The target is methylated-DNA–protein-cysteine methyltransferase from the Terrabacteria group, a DNA repair enzyme; the chain shown may be one domain of it. Structures and binding effects here are computational predictions, with no experimental measurements behind them.

Target sequence: MTKRWTVVDTPVGPLGLAVDDIGLCRVLFGAQDVPVEVDPLLDEVAEQLRAYFAGELIDFTVPVSIRRGSDFERAVWAELSRIPYGETHTYGEVARAVGEPDAARAVGMACNRNPVGVVVPCHRVVGAGGKLVGFGGGLPAKRHLLELEARVRMEHDWLA

The binder is a small four-helix protein of 78 residues.

Starting design: STFLELFVEFMDFREEAKRKGEPSERGREVQRRLKELLRSDDPEVQEHKAEAYEIVIWYYSSGERFRRELEELKRRLR

Computed backbone of the complex, before any changes:
């Protein structure tokens, strides 16, 4: 079956969402002219994204469908999903975790090719010293996601 | 910066509360004020909250970097 599409307005701009028969397969930052269709899975993804941006959701539970990418890229994206909410890892730490310790630059390229940003949390990967180097949705969006997660985690752990 | 000074003060009281097993009355007051400022539209808070959130990220991500960044902030506020 073909992909089904919708758009969700978020603090980082409109996000285009696509699902297939398995799950969420695309998140497009700054989406324009994306179809708006009725689908129970699209509704669930949109609801979870609204809750995430409201600081009310820490873990996404919607299924993810990634049918593209090399074995290396898929290993990187799987490792990204293990980075806890409100934490960051460096590109080098991710490279070591996937068994390719010299591949930090290739990890960065894999992060830029992440088809389901936000839900697969490539925004949680940063350069040495916390430097924001790149993000498919742009650095302002990356900074917003990181600050949201830090605020929520601090409020939960420190200010409750 | 009033906000950053309060943030640093809260960090100190948080460490004290962990050692003593409970927060002091002064620590609870600092916490209440910080919560109010973080939810406000105060321009001074908006200007500096990103720096505080970066330190929070370091706390969860790298203890060595957290200590270094917190000490640098303390030095700048002194």
């Amino acid at each position: 079956m073909t992909k089904r599409w919708t758009v969700v307005d978020t603090p980082v701009g409109p996000l285009g969402l696509a699902v297939d028969d398995i799950g969420l397969c695309r998140v497009l930052f700054g989406a324009q002219d994306v179809p708006v269709e009725v689908d129970p899975l699209l509704d669930e993804v949109a609801e979870q994204l609204r809750a995430y941006f409201a600081g009310e959701l820490i873990d996404f539970t919607v299924p993810v469908s990634i049918r593209r990418g090399s074995d290396f890229e898929r290993a990187v994206w799987a490792e990204l999903s293990r980075i806890p909410y409100g934490e960051t890892h460096t590109y080098g730490e991710v490279a070591r975790a996937v068994g390719e310790p010299d591949a930090a630059r290739a990890v960065g390229m894999a992060c830029n090719r992440n088809p389901v940003g936000v839900v697969v949390p490539c925004h949680r990967v940063v350069g040495a010293g916390g430097k924001l180097v790149g993000f498919g949705g742009g650095l302002p969006a990356k900074r917003h996601l990181l600050e949201l997660e830090a605020r929520v985690r601090m409020e939960h752990d420190w200010l409750a | 910066s009033t906000f950053l000074e309060l943030f640093v003060e809260f960090m100190d009281f948080r460490e004290e509360a962990k050692r003593k097993g409970e927060p002091s009355e002064r620590g609870r007051e600092v916490q209440r004020r910080l919560k109010e400022l973080l939810r406000s539209d105060d321009p001074e808070v908006q200007e500096h909250k990103a720096e505080a959130y970066e330190i929070v990220i370091w706390y969860y991500s790298s203890g060595e970097r957290f200590r270094r960044e917190l000490e640098e902030l303390k030095r700048r506020l002194r």

In the starting model, the binder sat mainly against a target helix near the end of the chain. Helix 1 of the binder placed F10, M11 and R14 against the target's W158, with F10 also reaching L159. On helix 2, Q31 and K35 lay on L159, and K35 hydrogen-bonded to that residue's backbone.

Helix 3 supplied the broadest contact. Y53, V56 and I57 covered target residues including L146, A150 and M154, while Y59 lay on W158. Y60 packed on E87, R153 and W158 and hydrogen-bonded to D157 and W158. W58 covered the loop glycines G129 and G130, and S61 hydrogen-bonded to T88. At the start of helix 4, R65 hydrogen-bonded to the backbone of G129.

This design was the first parent sequence. Each candidate below was compared with the parent sequence of its moment.

### Candidate 1: A52V + I57R

Both changes were on helix 3. A52 had no steady target contact, whereas I57 packed on the target's T88, L146 and A150. Predicted binding was improved, and both changes were carried forward.

V52 still touched nothing steadily, and R57 kept only L146. Nearby, the binder's Y53 moved from M154 to A150, and L38 gained M154. The shorter contact list at position 57 does not explain the gain; perhaps a charged side chain simply suited a partly exposed spot better than a greasy one.

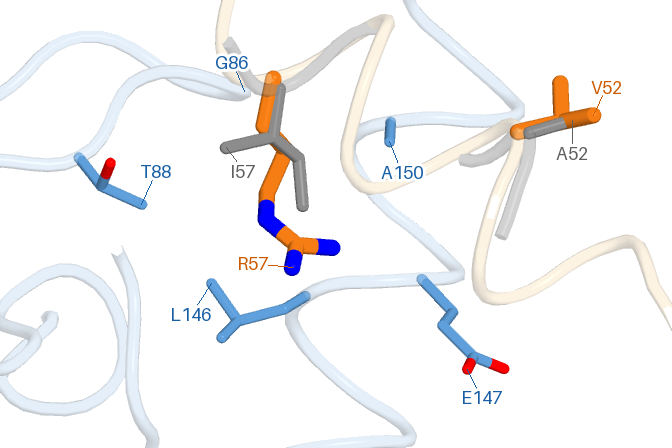
I57R and A52V near the target's G86, T88, L146, E147 and A150, with old side chains in gray, new ones in orange and target residues in blue. Only one of the repeated predictions is pictured each time, with dashes for its possible hydrogen bonds; a bond that most other predictions lack is treated as absent in the text.

### Candidate 2: E5K

E5, on helix 1, made no steady contact with the target. This change swapped its negative charge for a positive one. Predicted binding was essentially unchanged, so the parent sequence stayed as it was. K5 made no steady contact either, which fits a position too remote for its charge to matter much.

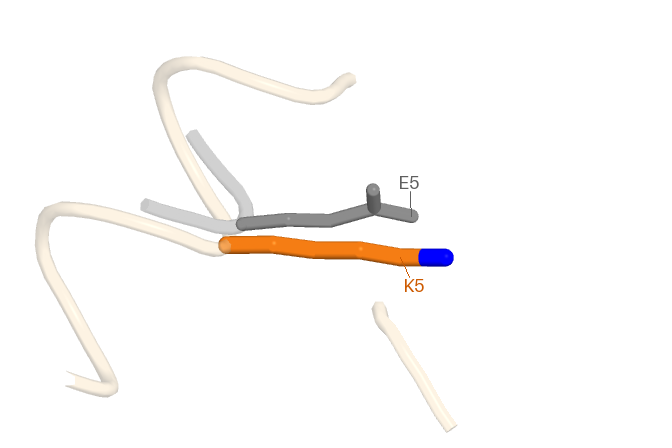
E5K on helix 1, with no target residue close enough to be drawn.

### Candidate 3: W58D + Y60D

Two aromatic residues on helix 3 became aspartates. W58 had packed on the target's G129 and G130; Y60 had packed on E87 and R153 and hydrogen-bonded to D157 and W158. The modelled interface deteriorated badly, and neither change was kept.

D58 hydrogen-bonded to T88, and D60 formed a salt bridge with R153 but sat close to the like-charged E87. The whole pose shifted, and F10, M11 and K35 each lost a contact. The new polar contacts probably did not replace the lost aromatic surface, though the pair cannot show which change cost more.

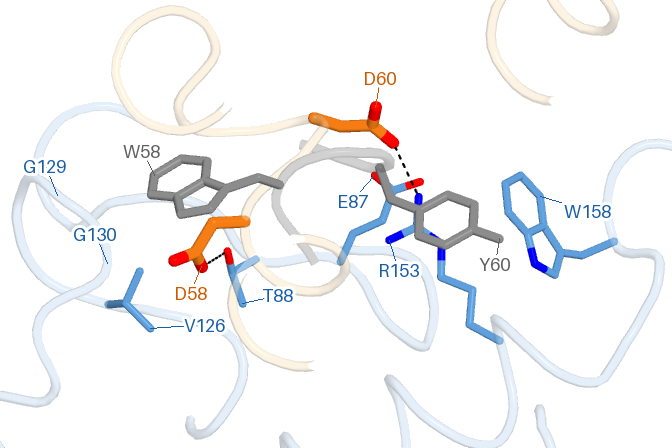
Y60D and W58D near the target's E87, T88, V126, G129, G130, R153 and W158.

### Candidate 4: K35L + Y60W

K35, on helix 2, packed on the target's L159 and hydrogen-bonded to its backbone. Y60 held its contacts with E87, R153, D157 and W158. With both replaced, the candidate was a much poorer predicted binder, and the parent sequence was retained.

L35 turned to M154 and E155, while W60 packed on R153 and D157 without a hydrogen bond. Losing hydrogen bonds at both positions is a likely cost; how it divided between them is unknown.

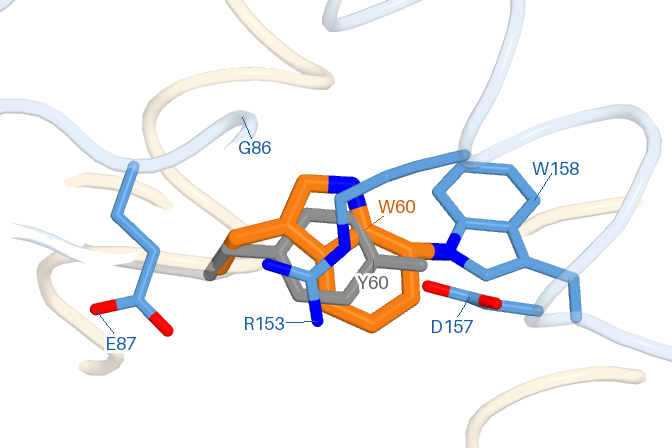
Y60W near the target's G86, E87, R153, D157 and W158.

### Candidate 5: L38T + R57F

L38, on helix 2, packed on the target's M154, and R57 packed on L146. The two changes together were predicted to diminish binding strongly, and neither was adopted.

T38 made only loose contact with M154, E155 and L159. F57 still packed on L146, but Y60 lost its contact with E87. The smaller, more polar T38 may have weakened a greasy contact, yet F57 could equally have contributed.

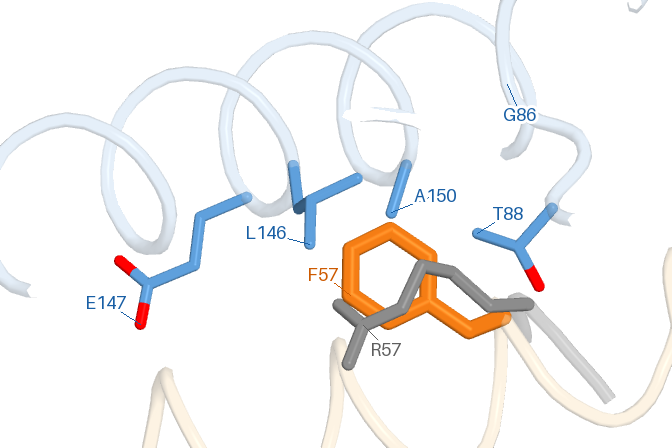
R57F near the target's G86, T88, L146, E147 and A150.

### Candidate 6: Y59R

Y59, on helix 3, packed its aromatic ring on the target's W158. Here it became a long, positively charged arginine. Predicted affinity decreased, and the parent sequence was left alone.

R59 still packed on W158, and the binder's R57 and F66 even gained contacts, with A150 and W158 respectively. The contact list therefore does not account for the loss. Giving up a ring against the target's tryptophan is one plausible cost.

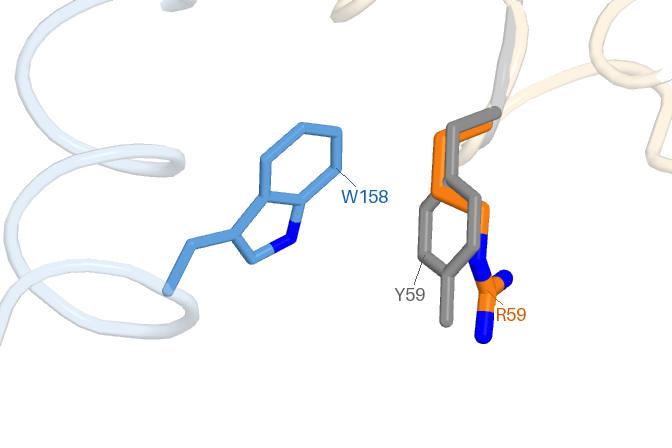
Y59R beside the target's W158.

### Candidate 7: E54Q

E54, on helix 3, had no steady target contact. Glutamine kept roughly its size but removed the negative charge. Predicted binding was about the same, and the change was not carried forward. Q54 only grazed G130, so there was little new interaction from which to expect an effect.

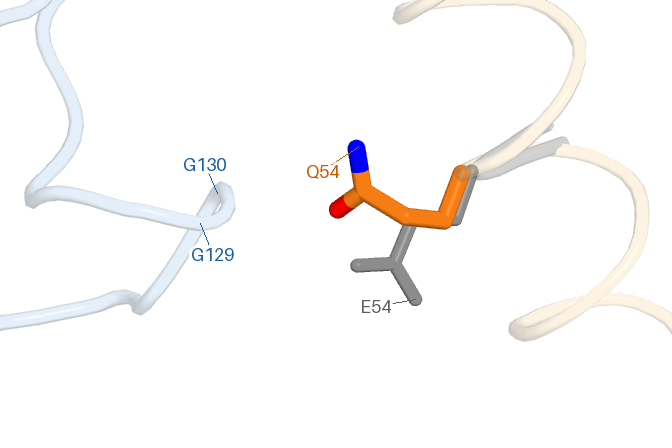
E54Q near the target's G129 and G130.

### Candidate 8: Y53R

Y53, on helix 3, packed on the target's E147, A150 and R151. The change replaced its ring with a positively charged chain. The result was a far poorer predicted binder, and Y53 stayed.

The model could not place R53 with confidence, so its contacts cannot be read. A second positive charge near the target's R151 may have been unwelcome, although E147 close by could have offset some of that.

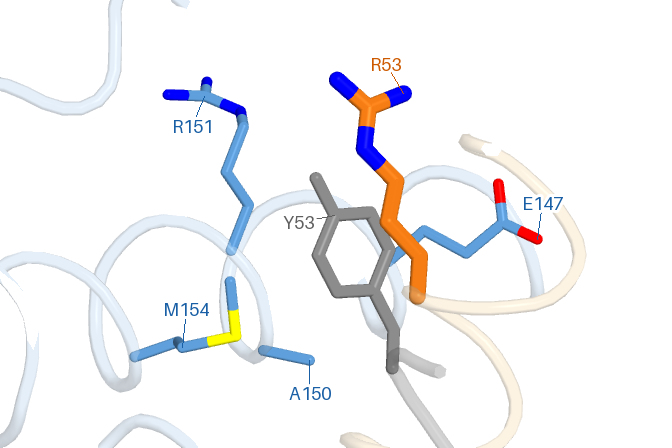
Y53R near the target's E147, A150, R151 and M154.

### Candidate 9: L34I + Y60K

L34, on helix 2, made only light contact with the target's M154 and L159. Y60 packed on E87 and R153 and hydrogen-bonded to D157 and W158. Predicted binding was greatly reduced, and both original residues remained.

Neither I34 nor K60 settled into a reliable position in the model. Because L34I was a mild swap of one greasy residue for another, the loss of Y60's ring looks the likelier cause, but the pair does not prove it.

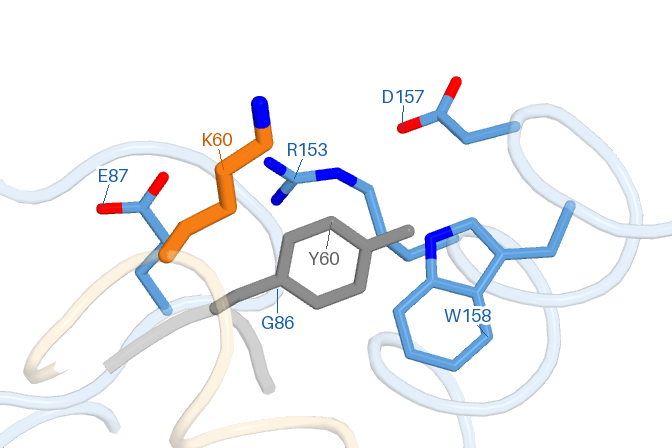
Y60K near the target's G86, E87, R153, D157 and W158.

### Candidate 10: L34F + K35R

These neighbors sat on helix 2. L34 brushed the target's M154 and L159, while K35 packed on L159 and hydrogen-bonded to its backbone. Overall, predicted affinity hardly moved, so the parent sequence was kept.

F34 packed more fully on M154 and L159, and R35 preserved both of K35's interactions. Elsewhere, F7 and L38 lost contact with M154, and Y53 exchanged A150 for M154. Those losses may have cancelled what F34 gained.

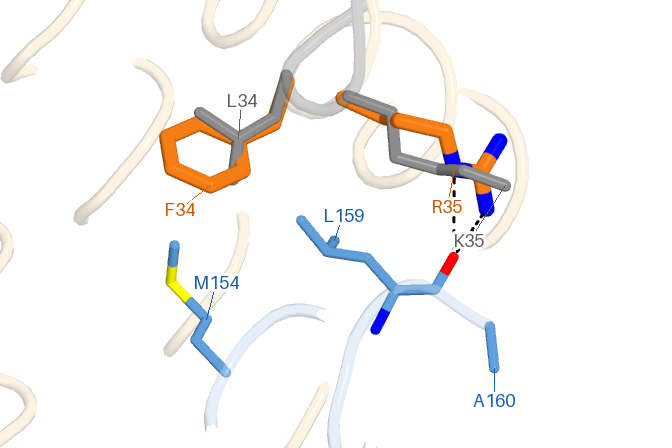
K35R and L34F near the target's M154, L159 and A160.

### Candidate 11: Q31K

Q31, on helix 2, packed on the target's L159, near the end of the chain shown. Lysine offered a longer, positively charged side chain. This single change was predicted to boost binding, and K31 joined the parent sequence.

K31 kept its packing on L159 and added a hydrogen bond to the backbone of A160. That extra polar contact, made without giving up the old one, is a reasonable explanation.

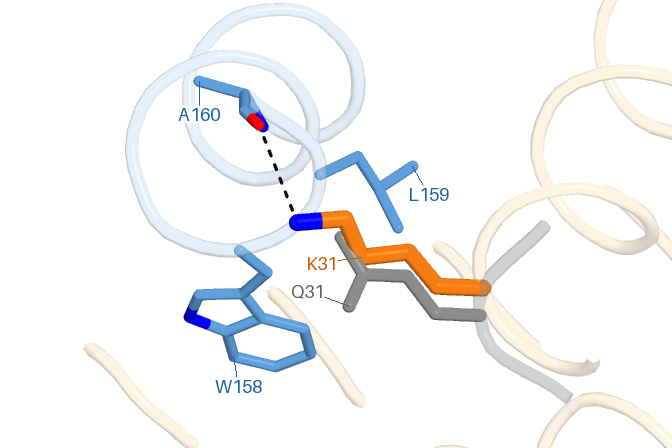
Q31K near the target's W158, L159 and A160.

### Candidate 12: F10M + Y60N

F10, on helix 1, packed on the target's W158 and L159. Y60 packed on R153 and hydrogen-bonded to D157 and W158. The modelled interface became much worse with both changes, and neither was retained.

M10 still covered W158 and L159. N60, however, turned to G86 and E87, hydrogen-bonding to the backbone of G86 and abandoning the contacts Y60 had made. The shorter, ringless N60 is a likely contributor, but F10M may also have carried a cost.

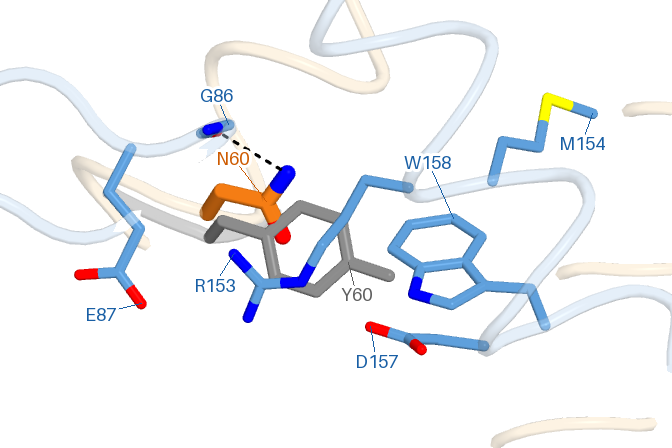
Y60N near the target's G86, E87, R153, M154, D157 and W158.

### Candidate 13: L34F + Y60D

L34 again began with light contact to the target's M154 and L159, and Y60 with packing on R153 and hydrogen bonds to D157 and W158. Predicted affinity fell steeply, and the parent sequence did not change.

F34 packed on M154 and L159, but D60 ended near the like-charged E93 and the pose shifted. F7, Y53 and V56 each lost a contact. Charge repulsion at D60 may explain part of the damage, although the two changes were not separated.

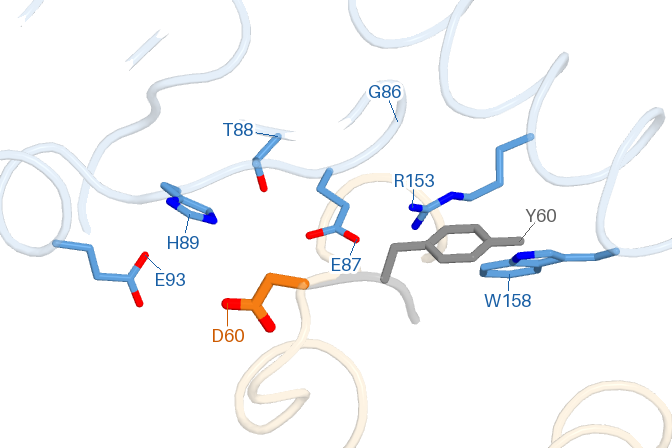
Y60D near the target's G86, E87, T88, H89, E93, R153 and W158.

### Candidate 14: M11T

M11, on helix 1, packed on the target's W158. Threonine is smaller and more polar. The candidate was a better predicted binder, and T11 was carried forward.

T11 itself merely skimmed W158. Meanwhile, Y60 gained a hydrogen bond to the backbone of R153, and F66 on helix 4 packed on W158. These gains may have outweighed the loss at position 11, though the contacts do not show why one led to the other.

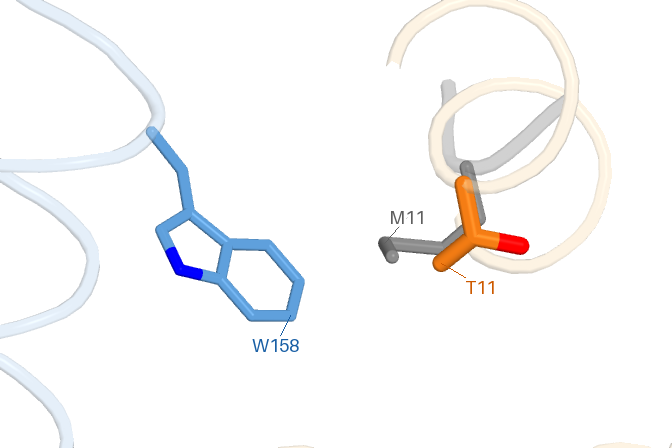
M11T beside the target's W158.

### Candidate 15: F10W

F10 packed on the target's W158 and L159. This change, made alone, put a larger aromatic residue there. Predicted binding was markedly reduced, and F10 was kept.

W10 preserved both packing contacts and added a hydrogen bond to the backbone of W158, but Y60 lost its hydrogen bond to the backbone of R153. The local contacts do not explain so large a drop; tryptophan's extra bulk is one possible cause.

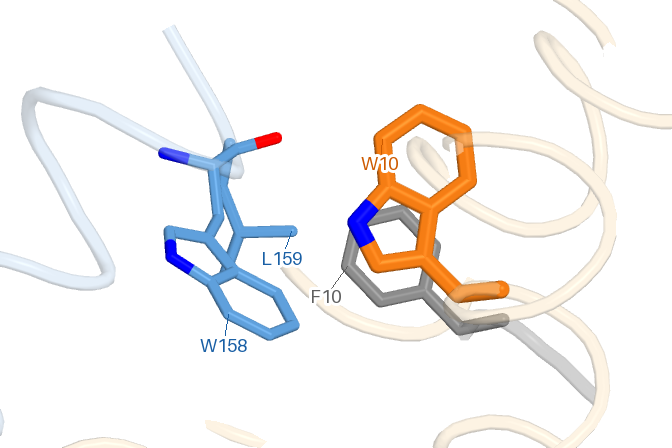
F10W near the target's W158 and L159.

### Candidate 16: V56I + Y59W

Both residues were on helix 3. V56 packed on the target's M154 and W158, and Y59 on W158. Each was exchanged for something bulkier. The pair was predicted to diminish binding severely, so the parent sequence stood.

I56 and W59 kept the same direct contacts. The losses appeared elsewhere: F7 left W158, Y60 lost its hydrogen bond to W158, and S61 lost one to T88. Added bulk may have disturbed the fit, but the responsible change is unknown.

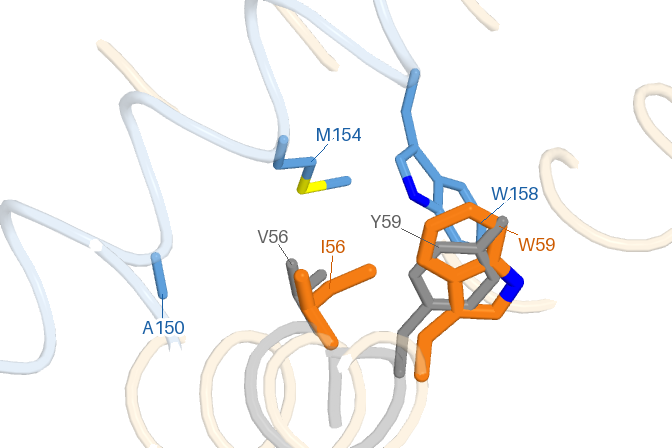
V56I and Y59W near the target's A150, M154 and W158.

### Candidate 17: R57I

R57, on helix 3, packed on the target's T88 and L146. The change restored the isoleucine of the starting design, now in an otherwise updated parent sequence. Predicted affinity decreased, and R57 remained.

I57 touched T88, L146 and also A150, so more contact did not bring stronger predicted binding. Y60 lost its hydrogen bond to the backbone of R153, which may be part of the cost.

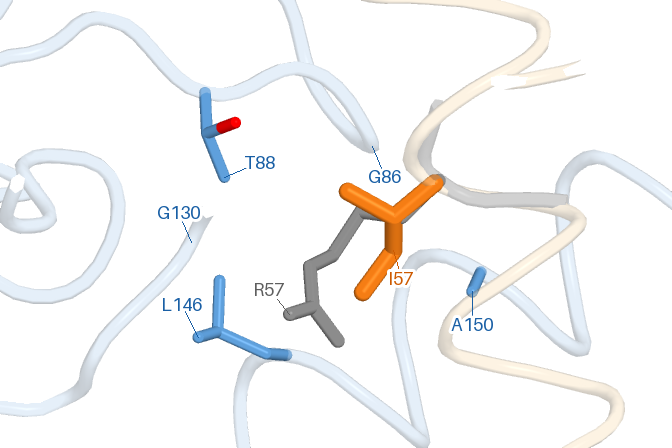
R57I near the target's G86, T88, G130, L146 and A150.

### Candidate 18: Y60V

By now Y60 packed on the target's E87, R153 and D157 and hydrogen-bonded to D157, W158 and the backbone of R153. Valine, tested alone, has neither a ring nor a polar group. Predicted binding was heavily reduced, and Y60 stayed.

V60 had no dependable placement in the model. Its side chain cannot form the hydrogen bonds Y60 had made, which is a likely reason for the loss.

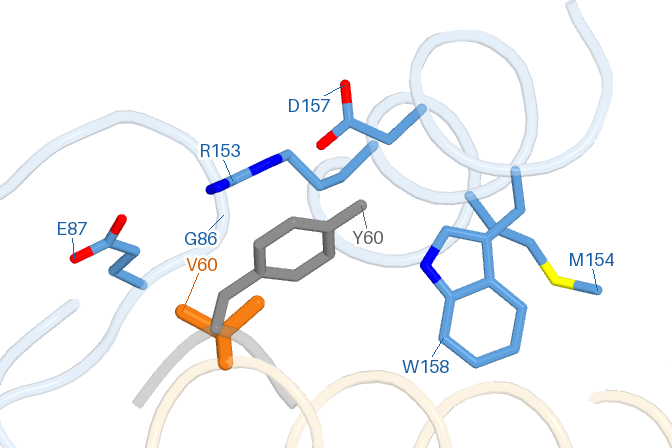
Y60V near the target's G86, E87, R153, M154, D157 and W158.

### Candidate 19: L38I + R65K

L38, on helix 2, lightly touched the target's M154 and L159, and R65, on helix 4, packed on G129. Predicted binding was unchanged in any meaningful way, and neither change was adopted.

I38 packed on R151 and E155, and the binder's R39 gained a salt bridge with E155. K65, in turn, had only a faint contact with G129. Small gains and losses may have balanced.

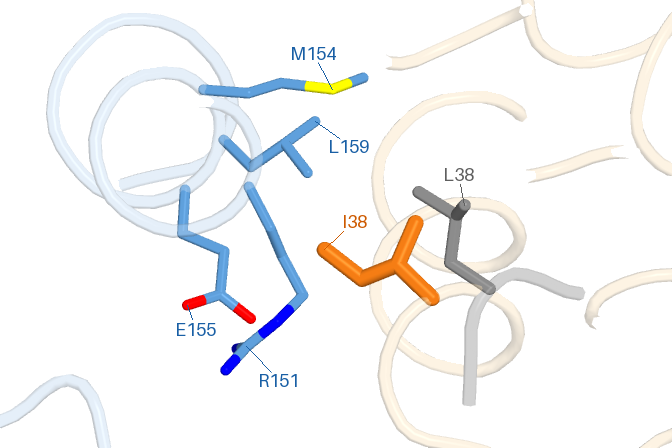
L38I near the target's R151, M154, E155 and L159.

### The best design and its lessons

The best design was the parent sequence reached with candidate 14. It carried M11T, Q31K, A52V and I57R, and its predicted binding was far better than that of the starting design.

Final design: STFLELFVEFTDFREEAKRKGEPSERGREVKRRLKELLRSDDPEVQEHKAEVYEIVRWYYSSGERFRRELEELKRRLR

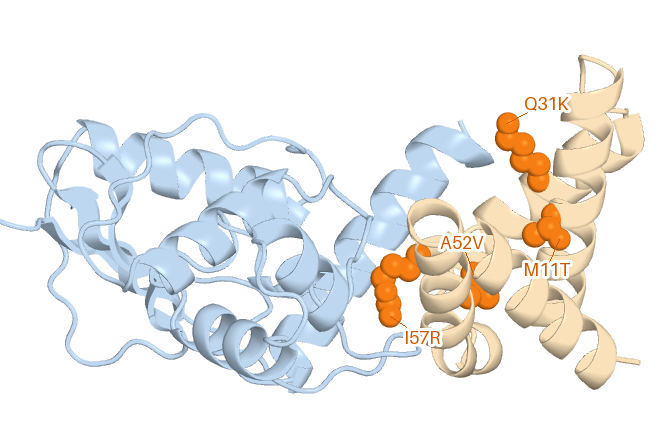
The whole final complex, with the target in pale blue, the binder in pale orange and the side chains that differ from the start as orange spheres.

The predictions favored a binder that covers the target's M154, W158 and L159 with greasy and aromatic residues while keeping polar contacts around them. Y60 was the clearest requirement. Every replacement there came with a large predicted loss, and Y60V showed it in isolation. A tyrosine, combining a ring with hydrogen-bonding ability, was preferred.

Y53 and F10 also deserved protection: arginine at 53 and tryptophan at 10 were each strongly unfavorable alone. Y59 was preferred over arginine, while the tryptophan result there remains tied to V56I. W58 covered the glycine loop, but its importance was never tested separately.

At the edges, the predictions favored lysine at 31, which reached the backbone of A160, and arginine rather than isoleucine at 57. Threonine was favored over methionine at 11, a reminder that more packing is not always better. The separate value of A52V is unknown. K35 tolerated arginine alongside L34F, which suggests that a positive, hydrogen-bonding side chain suits that position.

The main things to avoid were losing the ring at 60, placing acidic residues near the target's E87 or E93, and assuming that a larger side chain will fit because it keeps the same contacts. Changes at E5 and E54, away from steady contact, made little predicted difference.